Client: How does a binder grip a surface that mixes oily side chains with so many charges? My target is a translation initiation factor 3 C-terminal domain-containing protein from Pentapetalae.

Target sequence: MDLKELKMGYNIDVHDYSVRLKAAQKFLKDGDKVKVIVNLKGRENEFRAKAVELLKQFQIDVGELATLEGKNFKDRNMFIVLVPNKILLQKAQDQPKEND

Starting minibinder: QSLEERLRKAFREVAKEVRDEKNLSDAEKKDLRGYIKVVLLEQLLFISPNESNVTPKILVDAIDEIDIDKFLKDDEAAFDDLMKSIKKYLKNQ

Computed backbone of the complex, before any changes:
């Protein structure tokens, strides 16, 4: 189990967001933790609010692949840590595979 | 703990933090609204999608409708307005 880091700006465009979401899903399916970081340009609450909004949306979009392990919204590198949902991953691994 | 209970508690705590603020400028009110968003969006992180249909966009849009002067005067009344706005946006999904 490794910790993968994914960084984005609070104003990330749809394409770049999608790339990072797909990477997070792959890392989680591989059993890795994912730290999703939003770098802030300033300390104004307007930008902090946009960062938290983005991080929550990312958590929603990852869905049941992960559970929330941790967060930090107290400084300019705001982040969440997502861990693989062991129940979901174990359920998939326990299903018998069909032969060739 | 329900999302409404988490939001009410957090909203009340913000009101306590700013209770002694007087004569806020428009810029200070805008900053306060942003702070309310940060605090309440953080509470949303503790709620799984299976427990609530409230999205970060719905919450932000509802917070943008809060009358900050009303919040400073009567935070419980402003919270009731917030919940009405959230319910409104949920019906429009």
């Amino acid at each position: 189990m490794d910790l993968k880091e994914l960084k984005m700006g609070y104003n990330i465009d749809v394409h770049d967001y999608s790339v990072r979401l797909k990477a997070a899903q792959k890392f989680l399916k591989d059993g890795d933790k994912v730290k999703v970081i939003v770098n802030l340009k300033g300390r104004e609450n307007e930008f902090r609010a946009k960062a938290v909004e983005l991080l929550k949306q990312f958590q929603i979009d990852v869905g049941e692949l992960a559970t929330l392990e941790g967060k930090n919204f107290k400084d300019r590198n705001m982040f969440i840590v997502l861990v693989p949902n062991k129940i979901l991953l174990q359920k998939a691994q326990d299903q018998p595979k069909e032969n060739d | 703990q329900s999302l409404e209970e988490r939001l009410r508690k957090a909203f009340r705590e913000v009101a306590k933090e700013v209770r002694d603020e007087k004569n806020l400028s428009d810029a200070e009110k805008k900053d306060l609204r942003g702070y309310i968003k940060v605090v309440l969006l953080e509470q949303l992180l503790f709620i799984s999608p299976n427990e609530s249909n409230v999205t970060p966009k719905i919450l932000v849009d509802a917070i943008d409708e809060i009358d900050i002067d009303k919040f400073l005067k009567d935070d419980e009344a402003a919270f009731d307005d917030l919940m009405k706005s959230i319910k409104k946006y949920l019906k429009n999904q």

Consultant: It must cover the oily parts without burying unpartnered charges. Every structure and outcome here is predicted, and none is measured.

Client: Binder G34 grazes target N45 and A49, while binder E42 lies against target F73 and salt-bridges K71. What is the expected effect of G34N with E42S?

Consultant: Much weaker predicted binding, with no reliable pose. Crowding at 34 or losing the charge pair could be responsible.

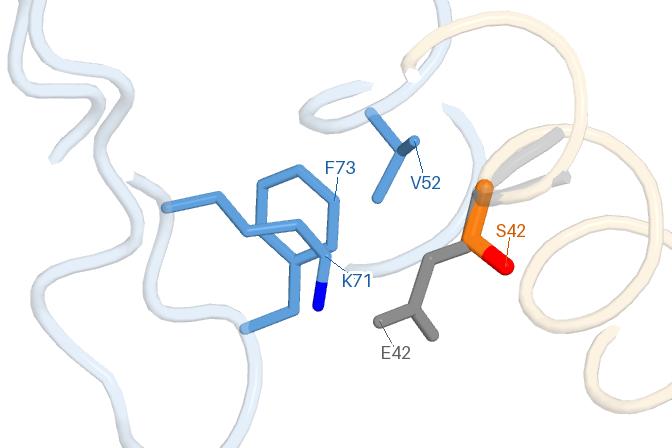
E42S overlaid on the earlier pose near target V52, K71 and F73, with old side chain gray, new orange and target residues blue. The close-ups each come from a single predicted structure, whose polar contacts are dashed; some don't hold up in repeat predictions, and the text doesn't count them.

Client: Binder V38 rests on target R48 and A49. Is V38W stronger or weaker?

Consultant: Far weaker in the prediction, with no dependable placement. Tryptophan is probably too bulky for this close approach between helices.

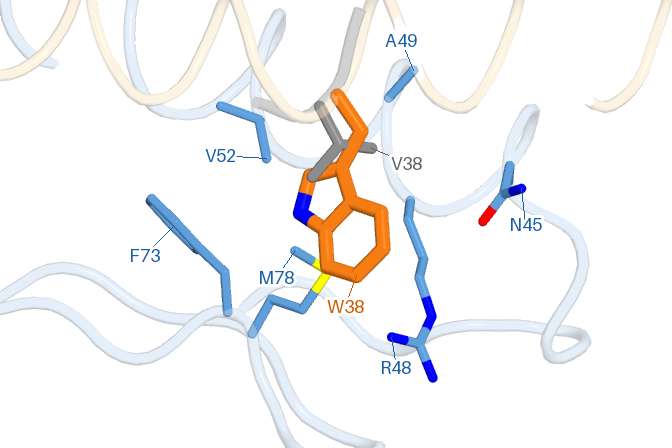
V38W with target R48, A49, V52 and F73.

Client: Binder K30 salt-bridges target E46, and binder L44 touches and hydrogen-bonds to target K56. Which way does binding move with K30N and L44F?

Consultant: Downward, as modelled. Binder F44 keeps the backbone bond and meets target V52, and binder F46 reaches target L68. Binder N30 has no steady partner, so the missing salt bridge may outweigh those gains.

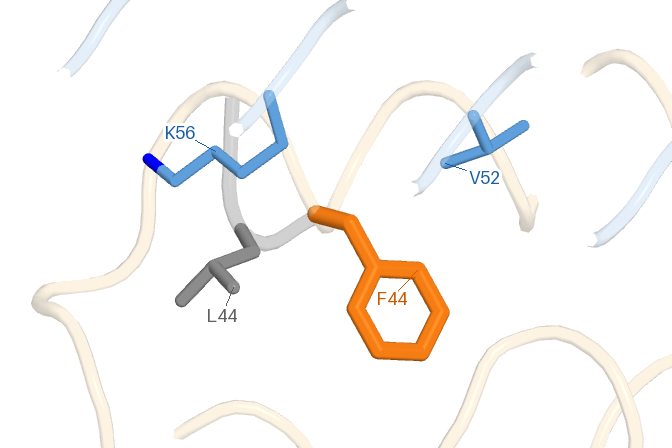
L44F with target V52 and K56.

Client: Binder L41 covers target A49, V52 and E53, and binder V60 also touches that E53. What should L41D with V60I do?

Consultant: Sharply diminish predicted binding, leaving no credible pose. Aspartate on an oily patch beside a glutamate is the likelier cause, though neither change is isolated.

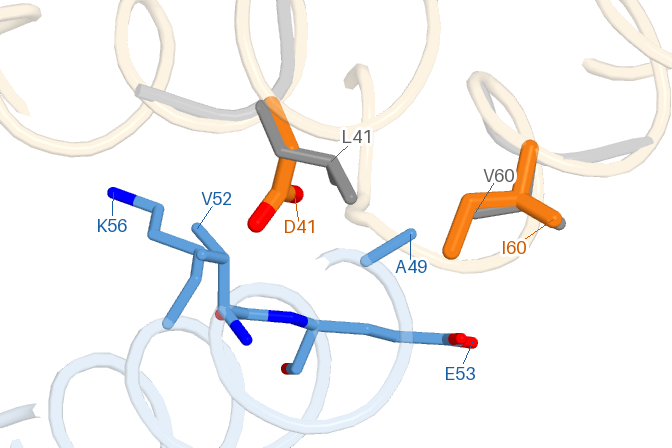
L41D and V60I overlaid on the earlier pose near target A49, V52 and E53.

Client: Binder P56 nestles against target E53, K56, Q57 and I60. Stronger or weaker with P56N?

Consultant: Weaker, by prediction. Asparagine hydrogen-bonds to the target's E53 backbone but loses Q57 and I60. Proline's compact ring apparently fits better.

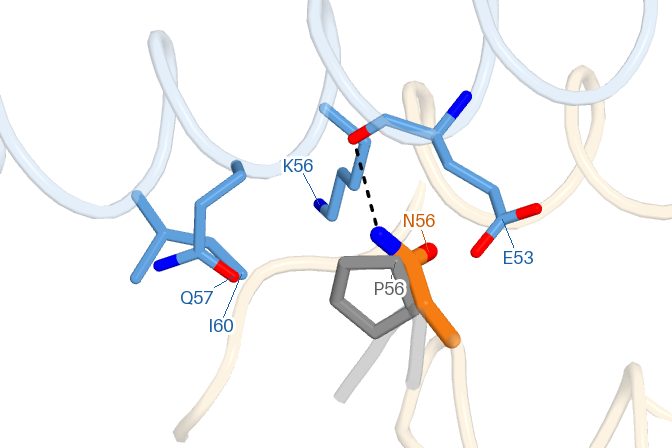
P56N with target E53, K56, Q57 and I60.

Client: Binder S52, in a loop, has no lasting target contact. Where does S52T take binding?

Consultant: Upward in the model, so this variant becomes the best design so far. Threonine makes no steady contact either, but binder P49 now meets target Q59, perhaps because the loop settles differently.

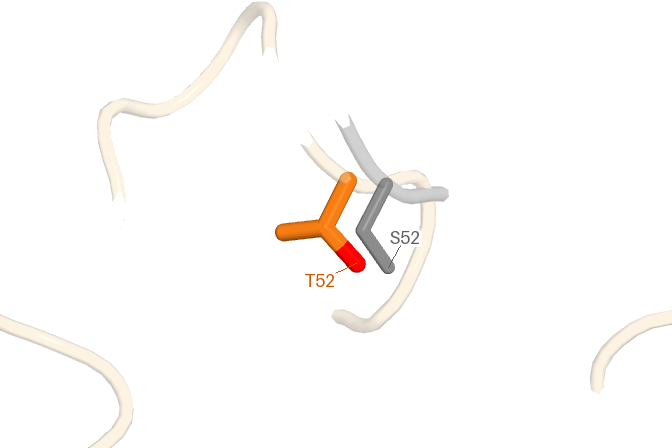
S52T, with no target residue near enough to draw.

Client: Binder L45 sits on target K56, F73 and I80, and binder E42 pairs with target K71. What do you expect from E42A with L45F?

Consultant: A large predicted loss and no trustworthy pose. A poorly seated ring and the loss of glutamate's contacts are both possible causes.

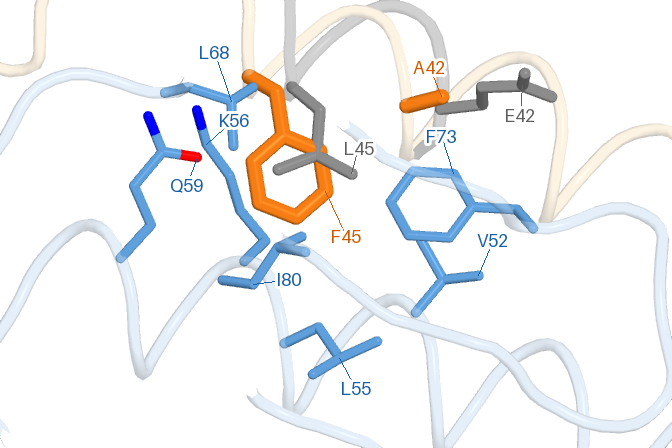
L45F and E42A with target K56, L68, F73 and I80.

Client: Binder P56 and V60 both lean on target E53. Is P56Y with V60H stronger or weaker?

Consultant: Computed to be far weaker, without a convincing pose. Two aromatic rings may crowd the target helix.

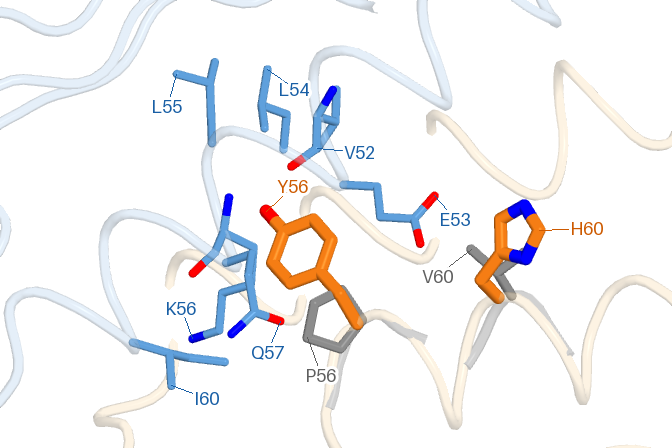
P56Y and V60H overlaid on the earlier pose near target E53, K56, Q57 and I60.

Client: Which direction for L45I, where the binder's leucine touches target K56, F73 and I80?

Consultant: Predicted binding stays about flat, and leucine remains. Isoleucine keeps target K56 and F73 but misses I80, and binder E42 stops packing against target K71. Similar size and oiliness seem enough to break even.

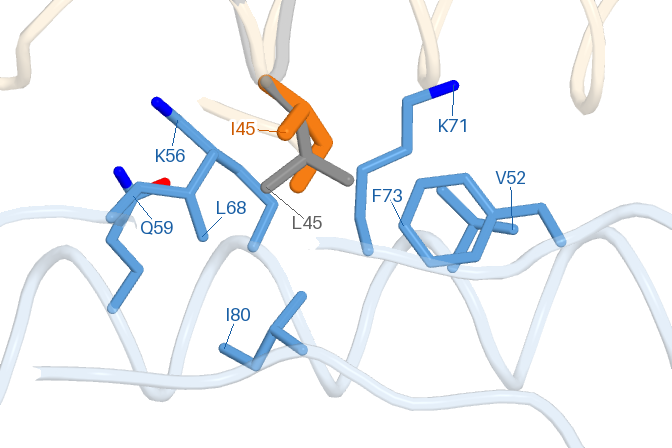
L45I with target K56, K71, F73 and I80.

Client: Binder K57 only brushes target E53, while binder V60 rests on it. What is the effect of K57Y with V60P?

Consultant: It is expected to diminish binding. Tyrosine skims target E53 and Q57, proline retains E53, and binder L45 gains a backbone hydrogen bond to target Q59. Proline may strain the binder's third helix, or removing a positive charge near the glutamate may hurt.

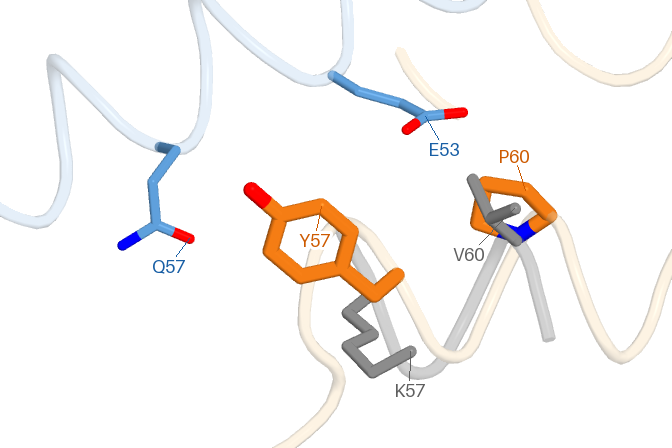
V60P and K57Y with target E53 and Q57.

Client: Binder L41 spans target A49, V52 and E53, and binder E42 meets target K71 and F73. Stronger or weaker with L41Y and E42Q?

Consultant: Much weaker, the model suggests, and the pose is uncertain. Tyrosine may overfill leucine's space, while glutamine cannot form a salt bridge.

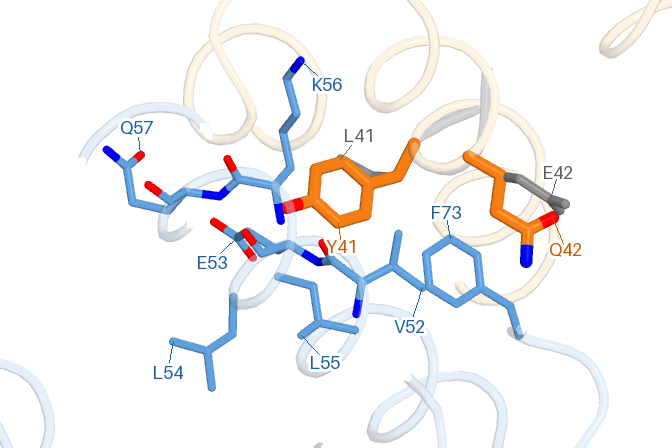
L41Y and E42Q overlaid on the earlier pose near target V52, E53 and F73.

Client: Binder E42 and L45 share target F73. Which way with E42N and L45R?

Consultant: Steeply downward in the prediction, with no settled pose. Arginine would bring positive charge between target K56 and K71 just as a negative charge leaves, which plausibly causes repulsion.

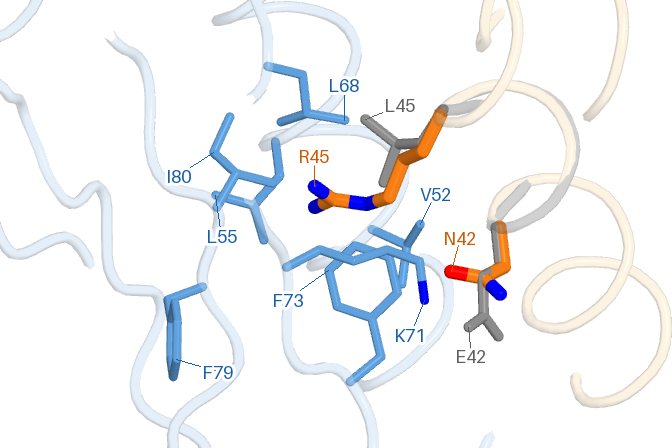
L45R and E42N with target L68, K71, F73 and I80.

Client: Binder D31 touches and hydrogen-bonds to target N45. What should D31E do?

Consultant: Essentially no effect is expected, so aspartate stays. Glutamate keeps that partner and also bonds to its backbone. Either acid seems adequate.

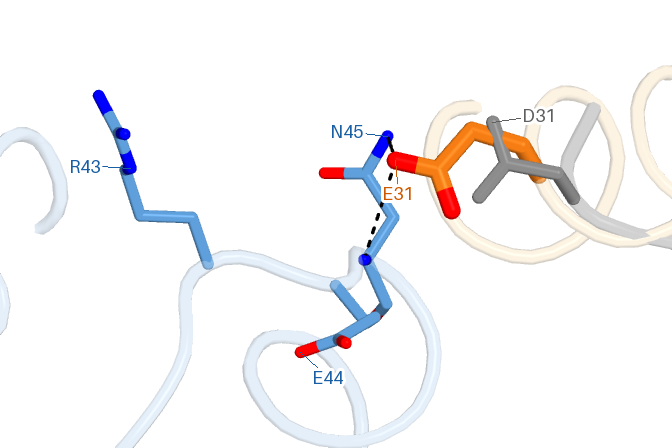
D31E with target R43, E44 and N45.

Client: Binder Y35 lightly touches target N45 and R48, and binder L45 contacts target K56, F73 and I80. Is Y35L with L45Y stronger or weaker?

Consultant: Predicted stronger, and both changes enter the best design so far. Binder L35 rests on target N45. Binder Y45 keeps leucine's partners, adds target L68 and K71, and hydrogen-bonds to the backbone of V52 and K56. Binder E42 and F46 both let go of target K71. A ring with a polar tip plausibly suits this pocket, though the two changes cannot be credited separately.

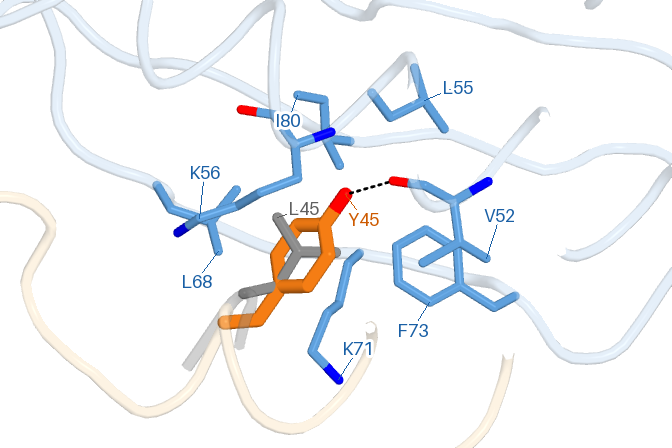
L45Y with target V52, K56, L68, K71, F73 and I80.

Client: Binder G34 skims target N45, E46 and A49, and binder V38 touches target R48 and A49. Which direction with G34W and V38Q?

Consultant: Far downward, as computed, with no reliable pose. Larger side chains probably hold the helices apart.

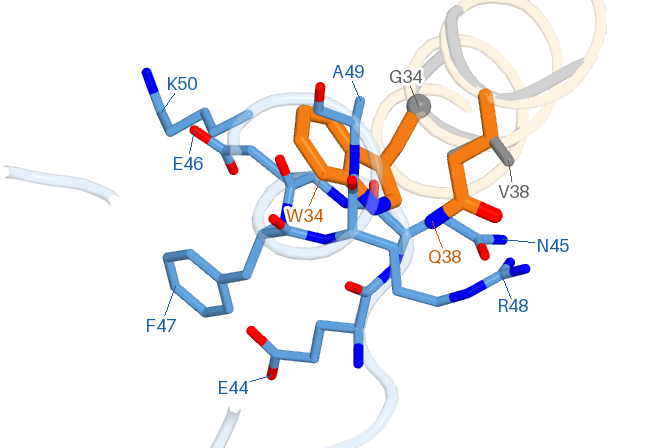
V38Q and G34W overlaid on the earlier pose near target N45, E46, R48 and A49.

Client: Binder F46 now lacks a steady target partner. What do you expect from F46E?

Consultant: Greatly diminished predicted binding and no dependable pose. The contacts do not explain it.

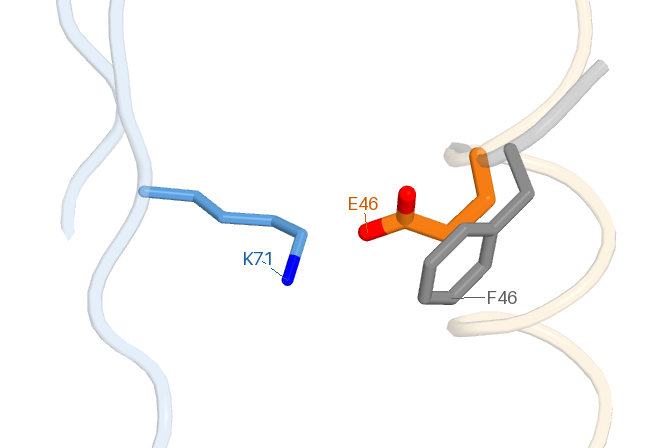
F46E overlaid on the earlier pose near target K71.

Client: Binder R33, like F46, has no lasting target contact. Is R33L with F46E stronger or weaker?

Consultant: Stronger in the prediction, making this variant the best design so far. Binder E46 salt-bridges target K71, while binder L33 has no steady partner. Since F46E alone fares so poorly, its effect appears to depend on R33L, for reasons the contacts leave open.

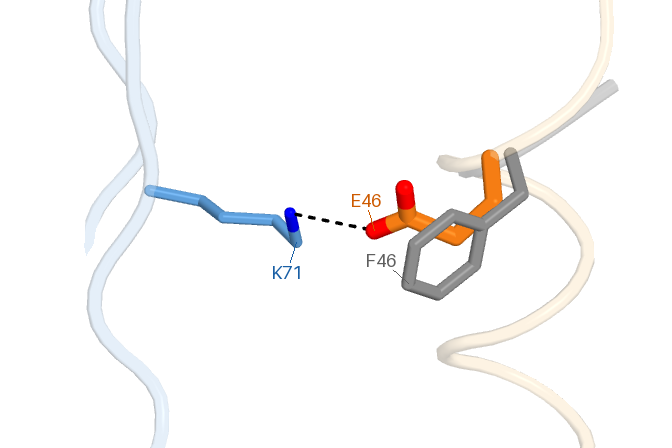
F46E with target K71.

Client: Binder L35 now just grazes target N45 and R48, and binder P56 touches target E53, K56, Q57 and I60. Which way with L35M and P56Q?

Consultant: Sharply downward in the model, without a credible pose. Losing proline's fit would agree with the other variants at 56, but methionine may contribute.

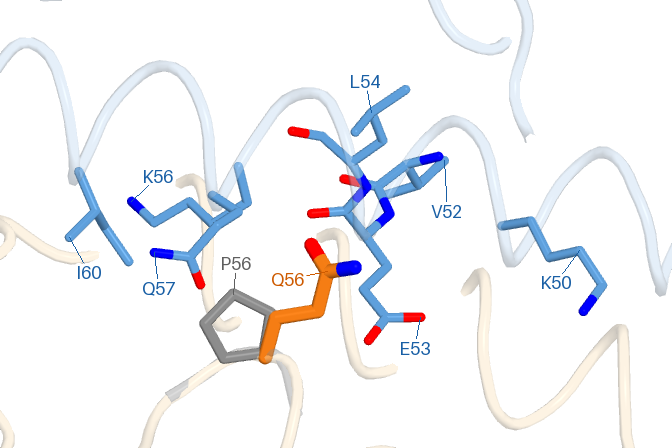
P56Q overlaid on the earlier pose near target E53, K56, Q57 and I60.

Client: Which design is best overall?

Consultant: The one carrying R33L, Y35L, L45Y, F46E and S52T. Its interface is confidently modelled, and its predicted binding is far better than at the start.

Final sequence: QSLEERLRKAFREVAKEVRDEKNLSDAEKKDLLGLIKVVLLEQLYEISPNETNVTPKILVDAIDEIDIDKFLKDDEAAFDDLMKSIKKYLKNQ

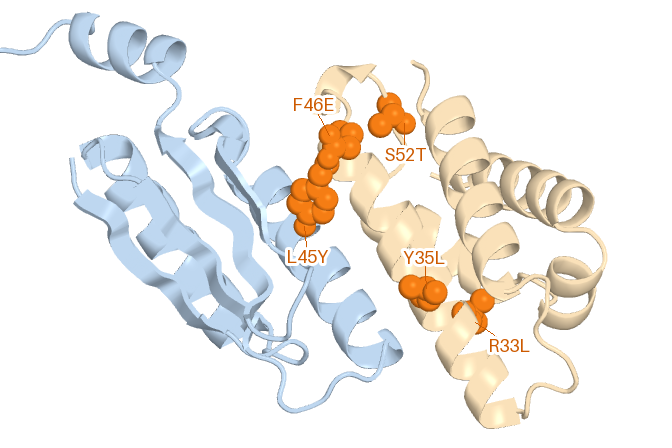
The final complex, target pale blue and binder pale orange, with changed side chains as orange spheres.

Client: What does this target want from a binder?

Consultant: The predictions favor a helix with small G34 and modest, oily V38 and L41 facing target R48, A49, V52 and E53. Binder Y45, introduced alongside L35, fills the pocket by target L68, F73 and I80 and bonds to the backbone. Compact binder P56 and V60 cover the helix around target E53, and the loop does better with threonine at binder 52.

Around that core, they favor binder K30 opposite target E46, an acid at binder 31 for target N45, and binder E46 opposite target K71, provided R33L accompanies it. Binder E42 is worth keeping, although its replacements all come paired with other changes. They argue against bulk at binder 34, 38 or 41, charge at 41 or 45, and replacing proline at 56, with the clearest single-change evidence at 38 and 56.